# Mutating a helical minibinder against C11orf68

The starting design was a 97-residue minibinder with four helices, set against the human UPF0696 protein C11orf68. Every structure and every verdict on binding here came from computation, and none was measured.

Target sequence: EDGFTAEHLAAEAMAADMDPWLVFDARTTPATELDAWLAKYPPSQVTRYGDPGSPNSEPVGWIAVYGQGYSPNSGDVQGLQAAWEALQTSGRPITPGTLRQLAITHHVLSGKWLMHLAPGFKLDHAWAGIARAVVEGQLQVAKVSPRAKEGGRQVICVYTDDFTDRLGVLEADSAIRAAGIKCLLTYKPDVYTYLGIYRANRWHLCPTLYESRFQLGGSARGSRVLDRANNVELT

Starting binder: DPEEVEKLIEKLIELIRRALERAEELAEEGRVDEAIWLLIKARIIAYIYAELTGDPELVREVTREAVEILREIAEKTGDPKAEEALKLAEEALKSVE

This is the structural model for those sequences.
Amino acid sequence: EDGFTAEHLAAEAMAADMDPWLVFDARTTPATELDAWLAKYPPSQVTRYGDPGSPNSEPVGWIAVYGQGYSPNSGDVQGLQAAWEALQTSGRPITPGTLRQLAITHHVLSGKWLMHLAPGFKLDHAWAGIARAVVEGQLQVAKVSPRAKEGGRQVICVYTDDFTDRLGVLEADSAIRAAGIKCLLTYKPDVYTYLGIYRANRWHLCPTLYESRFQLGGSARGSRVLDRANNVELT
Amino acid sequence: DPEEVEKLIEKLIELIRRALERAEELAEEGRVDEAIWLLIKARIIAYIYAELTGDPELVREVTREAVEILREIAEKTGDPKAEEALKLAEEALKSVE
Repeated sequence: EDGFTAEHLAAEAMAADMDPWLVFDARTTPATELDAWLAKYPPSQVTRYGDPGSPNSEPVGWIAVYGQGYSPNSGDVQGLQAAWEALQTSGRPITPGTLRQLAITHHVLSGKWLMHLAPGFKLDHAWAGIARAVVEGQLQVAKVSPRAKEGGRQVICVYTDDFTDRLGVLEADSAIRAAGIKCLLTYKPDVYTYLGIYRANRWHLCPTLYESRFQLGGSARGSRVLDRANNVELT
Repeated sequence: DPEEVEKLIEKLIELIRRALERAEELAEEGRVDEAIWLLIKARIIAYIYAELTGDPELVREVTREAVEILREIAEKTGDPKAEEALKLAEEALKSVE
């Protein structure tokens, strides 16, 4: 039906990147101001284009929180893009291993846990928990999409600095669960985002590296993490 | 759905125009890294357009514009990142002409 899902996602991502962001930056803003900021800009009420009655009057691409230790390092993105373009014309097969090697070679190693939630209390509560975890130092950086006019699901992205560091990725999953989040999480390396590769792309690449499912019982804050490429449980 | 494809194509063209204009503004403000990043994104969108339409001309046009913007940045600033980006863009332009 929709054979252009990756193209639509890339277009929407670029549009959001170019519009203004609402940012709480713990590097420059006291932690005591976080609760007021969260109350002013709940993601279920911040609208993508500044609808009447919303807290924002201008378009908002993303709502973000930066931790005190956040130090952006995007790596060699120019070299990555050039190598990707050359690879596409080379006739060589394009596989998940190809993307992993490009990311490593060019030091574009960041990635993110994603969760999708409908607008409302659950979304706003989850975001507040994540935002507090970032300001308190358990997580580095997170963002959440604003409310779309049609009211579809919104996404929270929780970043990690190295998708090849399995322990670091699992530690971020644990921090998300400690914030009370029980929904499905999926993990996508940023290399896919920088190259414009989304689900249903023409190379049939799966940008999701890991899945995390909340695990009931014993340690109620635990989760089961599946490596999607090898269908192997990591936890 | 031909109407959904046409709407997507129009959106891609508009995003490219915004990105190129914004990259020029960032270059004027001396924000070289951000300008380069937007030029990279514009080329990504141009390739999506080419795949949807079968027409590679927009990739050539966006690449020519990126070369022009990067050349101006490199000349005004001498920034090594701009000089490297210009070299890569010039190589890319040769490969599509």

The binder's second helix supplied much of the interface. Its Trp37, Ile40, Ile44 and Ile45 lay against the target, while Lys41 and Arg43 formed salt bridges with target Asp17 and Glu85. Helix 1 followed the target from Phe4 to Asp19, and Leu88 on helix 4 rested against target Gln78 and Ala82. Each trial mutated the incumbent, the best design so far, and was compared with it.

## Trial 1: Ile36 to Lys and Leu70 to Gln

Changing Ile36 to Lys and Leu70 to Gln greatly improved predicted binding, and this design became the incumbent. On helix 2, Ile36 had pressed against target Gln78, which the lysine only grazed. Gln70 on helix 3 also brushed Gln78, where leucine had made no lasting contact.

Elsewhere, binder Trp37 reached target Ser74 and the backbone of Ile40 hydrogen-bonded to target Gln81, although Arg43 lost its salt bridge. Polar side chains may suit the surroundings of Gln78 better, but such faint contacts hardly explain so large a gain, and neither mutation was tested alone.

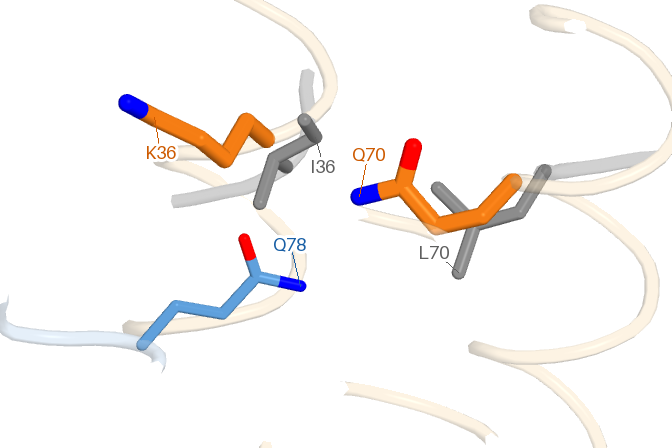
Ile36 to Lys and Leu70 to Gln near target Gln78, with old side chains in gray, new ones in orange and target residues in blue. Only one of the repeated predictions is pictured each time, with dashes for its possible hydrogen bonds; the text goes by what most predictions agree on, which may be fewer bonds.

## Trial 2: Glu25 to Arg, Leu52 to Met and Val59 to Thr

The combination of Glu25 to Arg, Leu52 to Met and Val59 to Thr was disfavored by the calculation and dropped. Met52 on helix 2 kept leucine's contact with target Phe4 and added Glu7. Position 25 stayed off the interface, and position 59 lost a faint touch on target Glu85. Binder Arg18, Trp37 and Lys41 each lost a hydrophobic partner, which may have outweighed the gains.

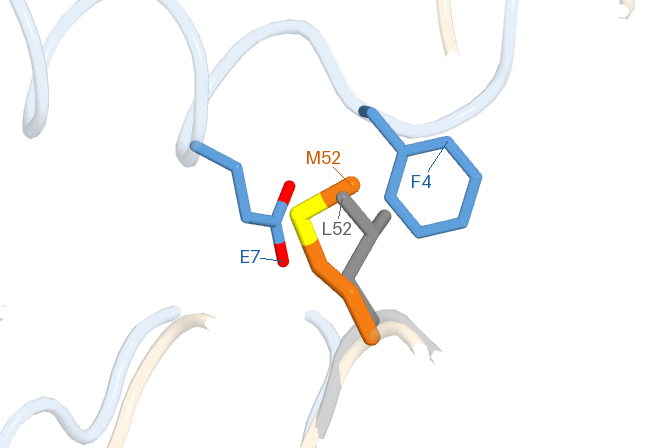
Leu52 to Met beside target Phe4 and Glu7.

## Trial 3: Leu88 to Ile

On its own, Leu88 to Ile reduced predicted binding, so leucine stayed. Both side chains lay against target Gln78 and Gly79, leaving no obvious local explanation. Isoleucine branches closer to the backbone and may have shifted how the helices sat. Farther away, binder Lys41 lost target Met14, and Glu51 lost a hydrogen bond to the backbone of target Arg202.

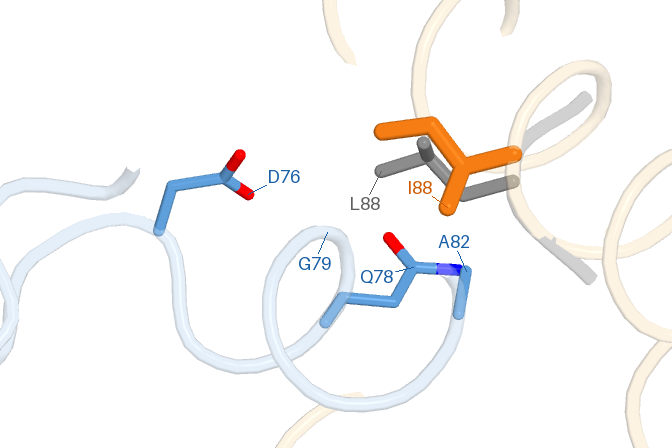
Leu88 to Ile among target Asp76, Gln78, Gly79 and Ala82.

## Trial 4: Arg18 to Asn and Ala85 to Ser

With Arg18 to Asn and Ala85 to Ser, predicted binding was essentially unchanged, and the incumbent stood. Arg18 on helix 1 had leaned on target Met18 and paired with Asp19, and the shorter, neutral asparagine did neither. Ser85 on helix 4 kept a backbone hydrogen bond to target Gln78 and added one from its side chain. The loss and the gain may have cancelled.

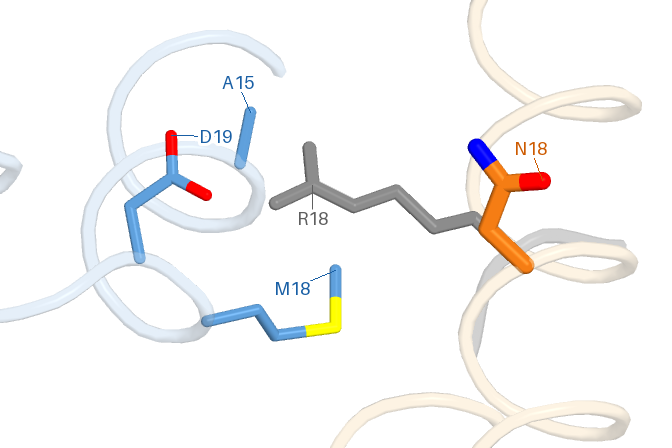
Arg18 to Asn with target Ala15, Met18 and Asp19.

## Trial 5: Glu24 to Arg, Leu52 to Met, Thr63 to Met and Gln70 to Leu

Together, Glu24 to Arg, Leu52 to Met, Thr63 to Met and Gln70 to Leu came out slightly ahead in the prediction, and all were carried forward. Met52 again spanned target Phe4 and Glu7. Met63 on helix 3 reached target Glu85, which the shorter threonine had not, and binder Arg43 regained its salt bridge to that residue. Position 24 remained off the interface, and Leu70 skimmed target Gln78 as glutamine had.

The added contact around Glu85 is a plausible cause, though no mutation was isolated. Since restoring Leu70 was tolerated, Lys36 looks the likelier source of the first trial's gain.

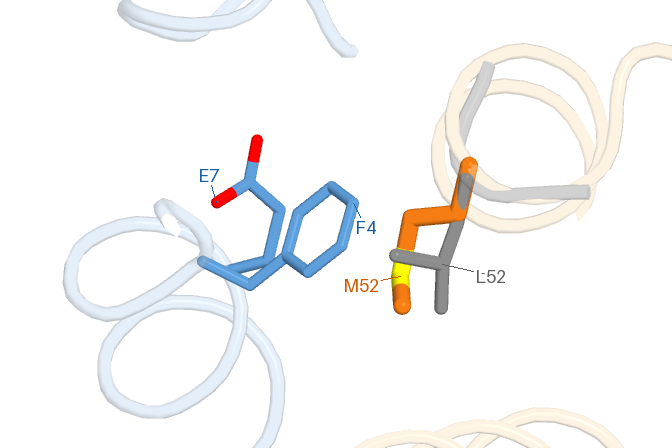
Leu52 to Met next to target Phe4 and Glu7.

## Trial 6: Leu70 to Met and Leu88 to Ile

Pairing Leu70 to Met with Leu88 to Ile left the prediction about level, and neither was kept. Met70 lost the slight contact with target Gln78. Ile88 held on to Gln78 but gave up target Ala82. The penalty seen with isoleucine alone did not recur, so its effect may depend on the surrounding sequence.

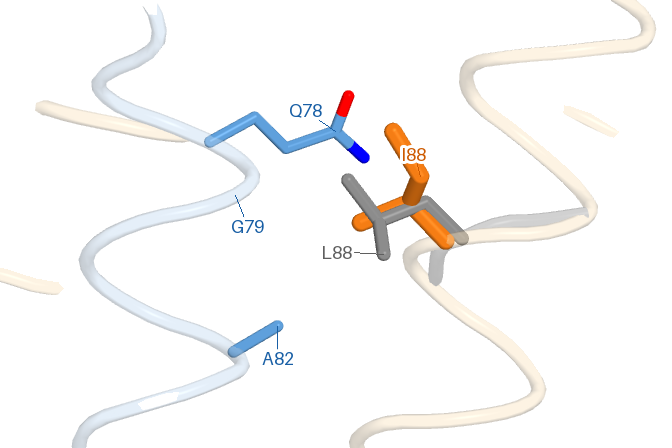
Leu88 to Ile facing target Gln78, Gly79 and Ala82.

## Trial 7: Arg22 to Tyr and Leu88 to His

After Arg22 to Tyr and Leu88 to His, the modelled interface deteriorated slightly, and the incumbent remained. Tyr22 made a glancing contact with target Met18, where arginine had held none. His88 retained target Gln78 but lost Ala82, whose methyl group may suit leucine better than a polar ring. Binder Lys11 and Arg18 also lost their salt bridges to target Glu12 and Asp19, so the cost could have arisen at either site.

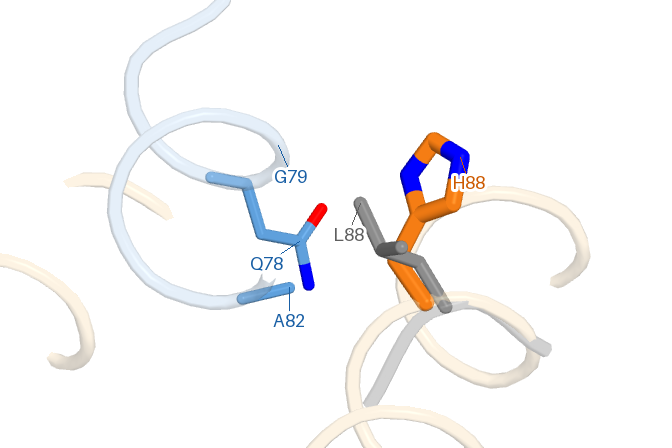
Leu88 to His with target Gln78, Gly79 and Ala82.

## Trial 8: Ala50 to Glu and Leu70 to Met

Ala50 to Glu with Leu70 to Met made little difference to predicted binding and was not adopted. Unlike alanine, Glu50 on helix 2 reached target Arg202 and formed a salt bridge. However, its neighbor Glu51 stopped resting against that arginine, suggesting an exchange of contacts with little net benefit. Met70 again lost touch with target Gln78.

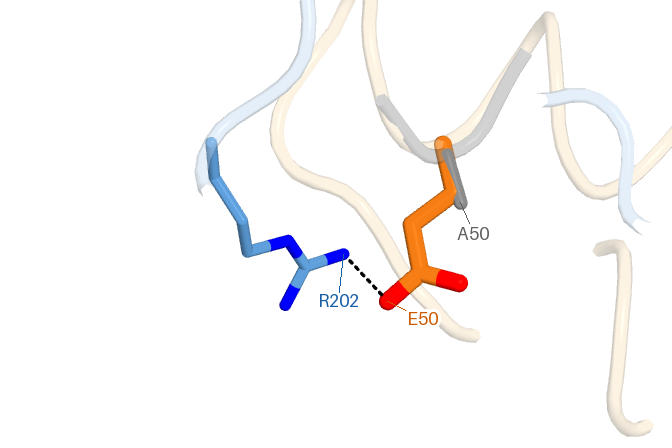
Ala50 to Glu beside target Arg202.

## Trial 9: Ala50 to Glu and Met63 to Ile

Combining Ala50 to Glu with Met63 to Ile was neither favored nor disfavored by the calculation, leaving the incumbent in place. The same exchange occurred at target Arg202. Ile63 lay against target Glu85 as methionine had, so this spot may accept either hydrophobic shape.

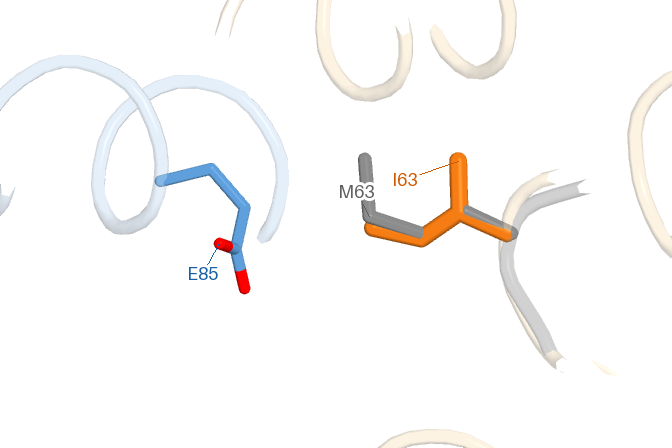
Met63 to Ile next to target Glu85.

## Trial 10: Lys7 to Glu and Arg43 to Lys

With Lys7 to Glu and Arg43 to Lys, the modelled interface improved slightly, giving a new incumbent. Binder position 7 had no lasting target contact before or after. Lys43 preserved arginine's contact with target Gln81 and its salt bridge to Glu85, and also settled against that glutamate. Binder Ile48 gained target Gly196, and Val96 gained target Thr89. The slimmer lysine may fit more closely while supplying the same charge, although Glu7 on the binder could have contributed.

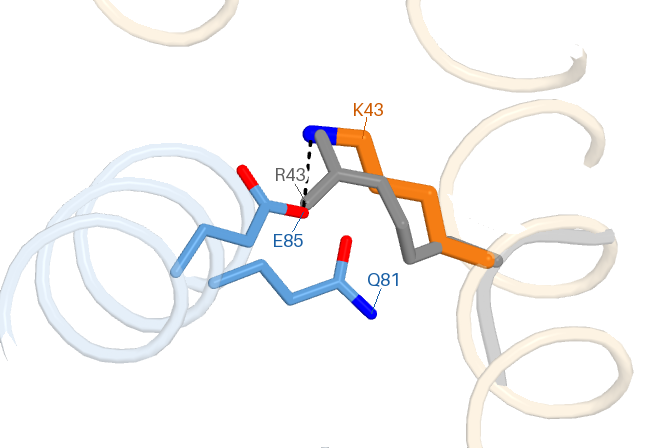
Arg43 to Lys with target Gln81 and Glu85.

## Trial 11: Lys41 to Asn

The single mutation Lys41 to Asn left predicted binding about the same and was not retained. Asparagine gave up the salt bridge to target Asp17 and lay against Met14 instead. That bridge appears replaceable, at least when another contact takes its place.

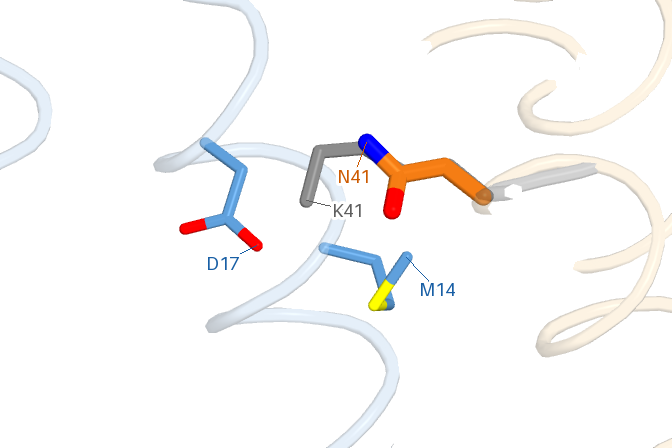
Lys41 to Asn near target Met14 and Asp17.

## Trial 12: Val5 to Lys and Glu25 to Arg

Val5 to Lys and Glu25 to Arg, both on helix 1, roughly tied with the incumbent in the prediction and were set aside. Lys5 touched target Phe4 as valine had, probably through the hydrocarbon part of its side chain. Position 25 still had no stable partner. Nearby, binder Arg22 gained a hydrogen bond to the backbone of target Met18, while Arg18 lost its contact with that residue.

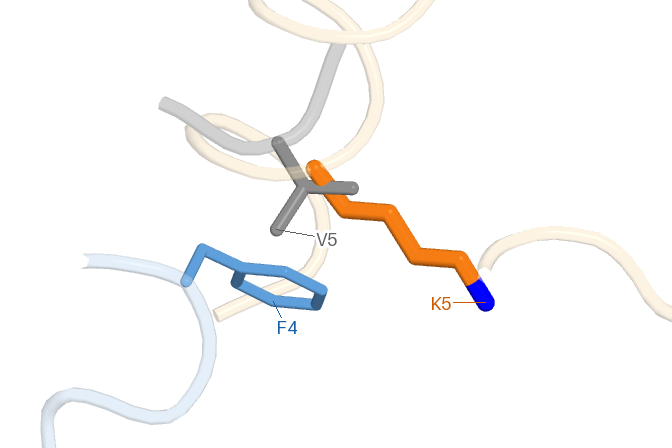
Val5 to Lys beside target Phe4.

## Trial 13: Val5 to Lys, Glu25 to Arg and Lys43 to Met

The design with Val5 to Lys, Glu25 to Arg and Lys43 to Met came out far behind in the prediction and was discarded. The first two mutations had been neutral together and behaved as before, which points to position 43. Methionine lost the salt bridge to target Glu85 and only grazed that residue and Gln81. On binder helix 4, Ala85 lost its hydrogen bond to target Gln78, and Leu88 lost target Ala82. Methionine resembles lysine in length and flexibility, so the missing charge is the likely cause.

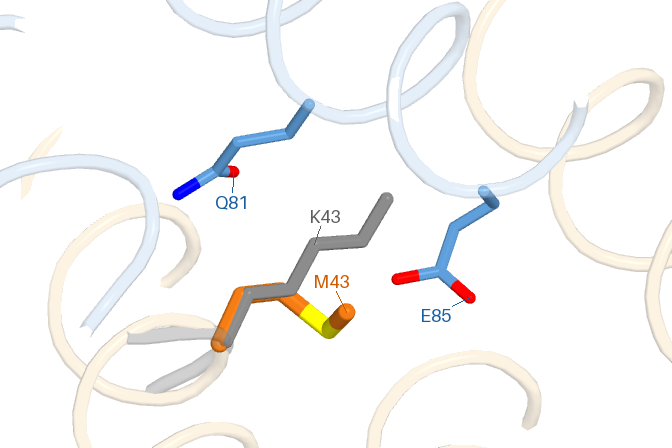
Lys43 to Met with target Gln81 and Glu85.

## Trial 14: Val5 to Lys, Glu25 to Arg and Lys43 to Leu

Val5 to Lys, Glu25 to Arg and Lys43 to Leu reduced predicted binding, and the incumbent held. Leu43 kept contact with target Gln81 but lost Glu85 entirely. Both uncharged replacements thus fell behind in the same background, supporting a role for the salt bridge. Leucine's firmer contact with Gln81 may explain why it cost less than methionine.

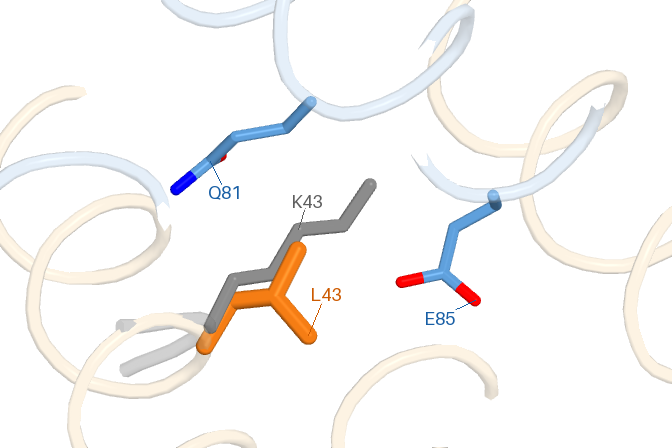
Lys43 to Leu with target Gln81 and Glu85.

## The final design

The best design came from trial 10 and stood far ahead of the start in the prediction, with a confidently modelled interface. It carried Lys7 to Glu, Glu24 to Arg, Ile36 to Lys, Arg43 to Lys, Leu52 to Met and Thr63 to Met.

Final binder: DPEEVEELIEKLIELIRRALERARELAEEGRVDEAKWLLIKAKIIAYIYAEMTGDPELVREVMREAVEILREIAEKTGDPKAEEALKLAEEALKSVE

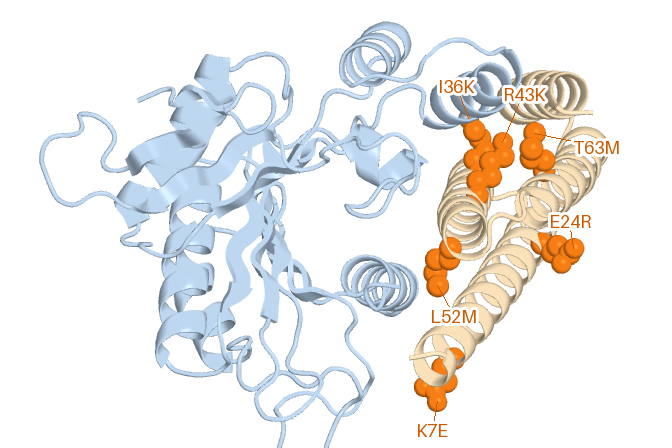
The final complex, with the target in pale blue, the binder in pale orange and side chains that differ from the start as orange spheres.

## What this target wants from a binder

The predictions most clearly favor a positive side chain at binder position 43, facing target Glu85. Lysine or arginine served, while methionine and leucine are expected to hurt. They also favor keeping Leu88 against target Gln78 and Ala82, as no design with isoleucine or histidine there came out ahead. Lys36, Met52 and Met63 belonged to favored combinations, with Lys36 part of the largest gain, but their individual worth is uncertain.

Helix 2 carried the modelled interface with large aromatic and hydrophobic side chains: Trp37 on target Tyr194, Ile40 on Val77, Ile44 and Ile45 on Met14, Tyr47 on Trp84 and Leu195, and Ile48 on Tyr198. These were never mutated, so the case for keeping them rests on their contacts. Around them, binder Lys11, Arg18, Lys41 and Glu51 paired with target Glu12, Asp17, Asp19 and Arg202 through opposite charges. Designs that traded away the bridge at position 18 or 41, or added one at 50, stayed level in the prediction. The change to avoid above all is removing the positive charge opposite target Glu85.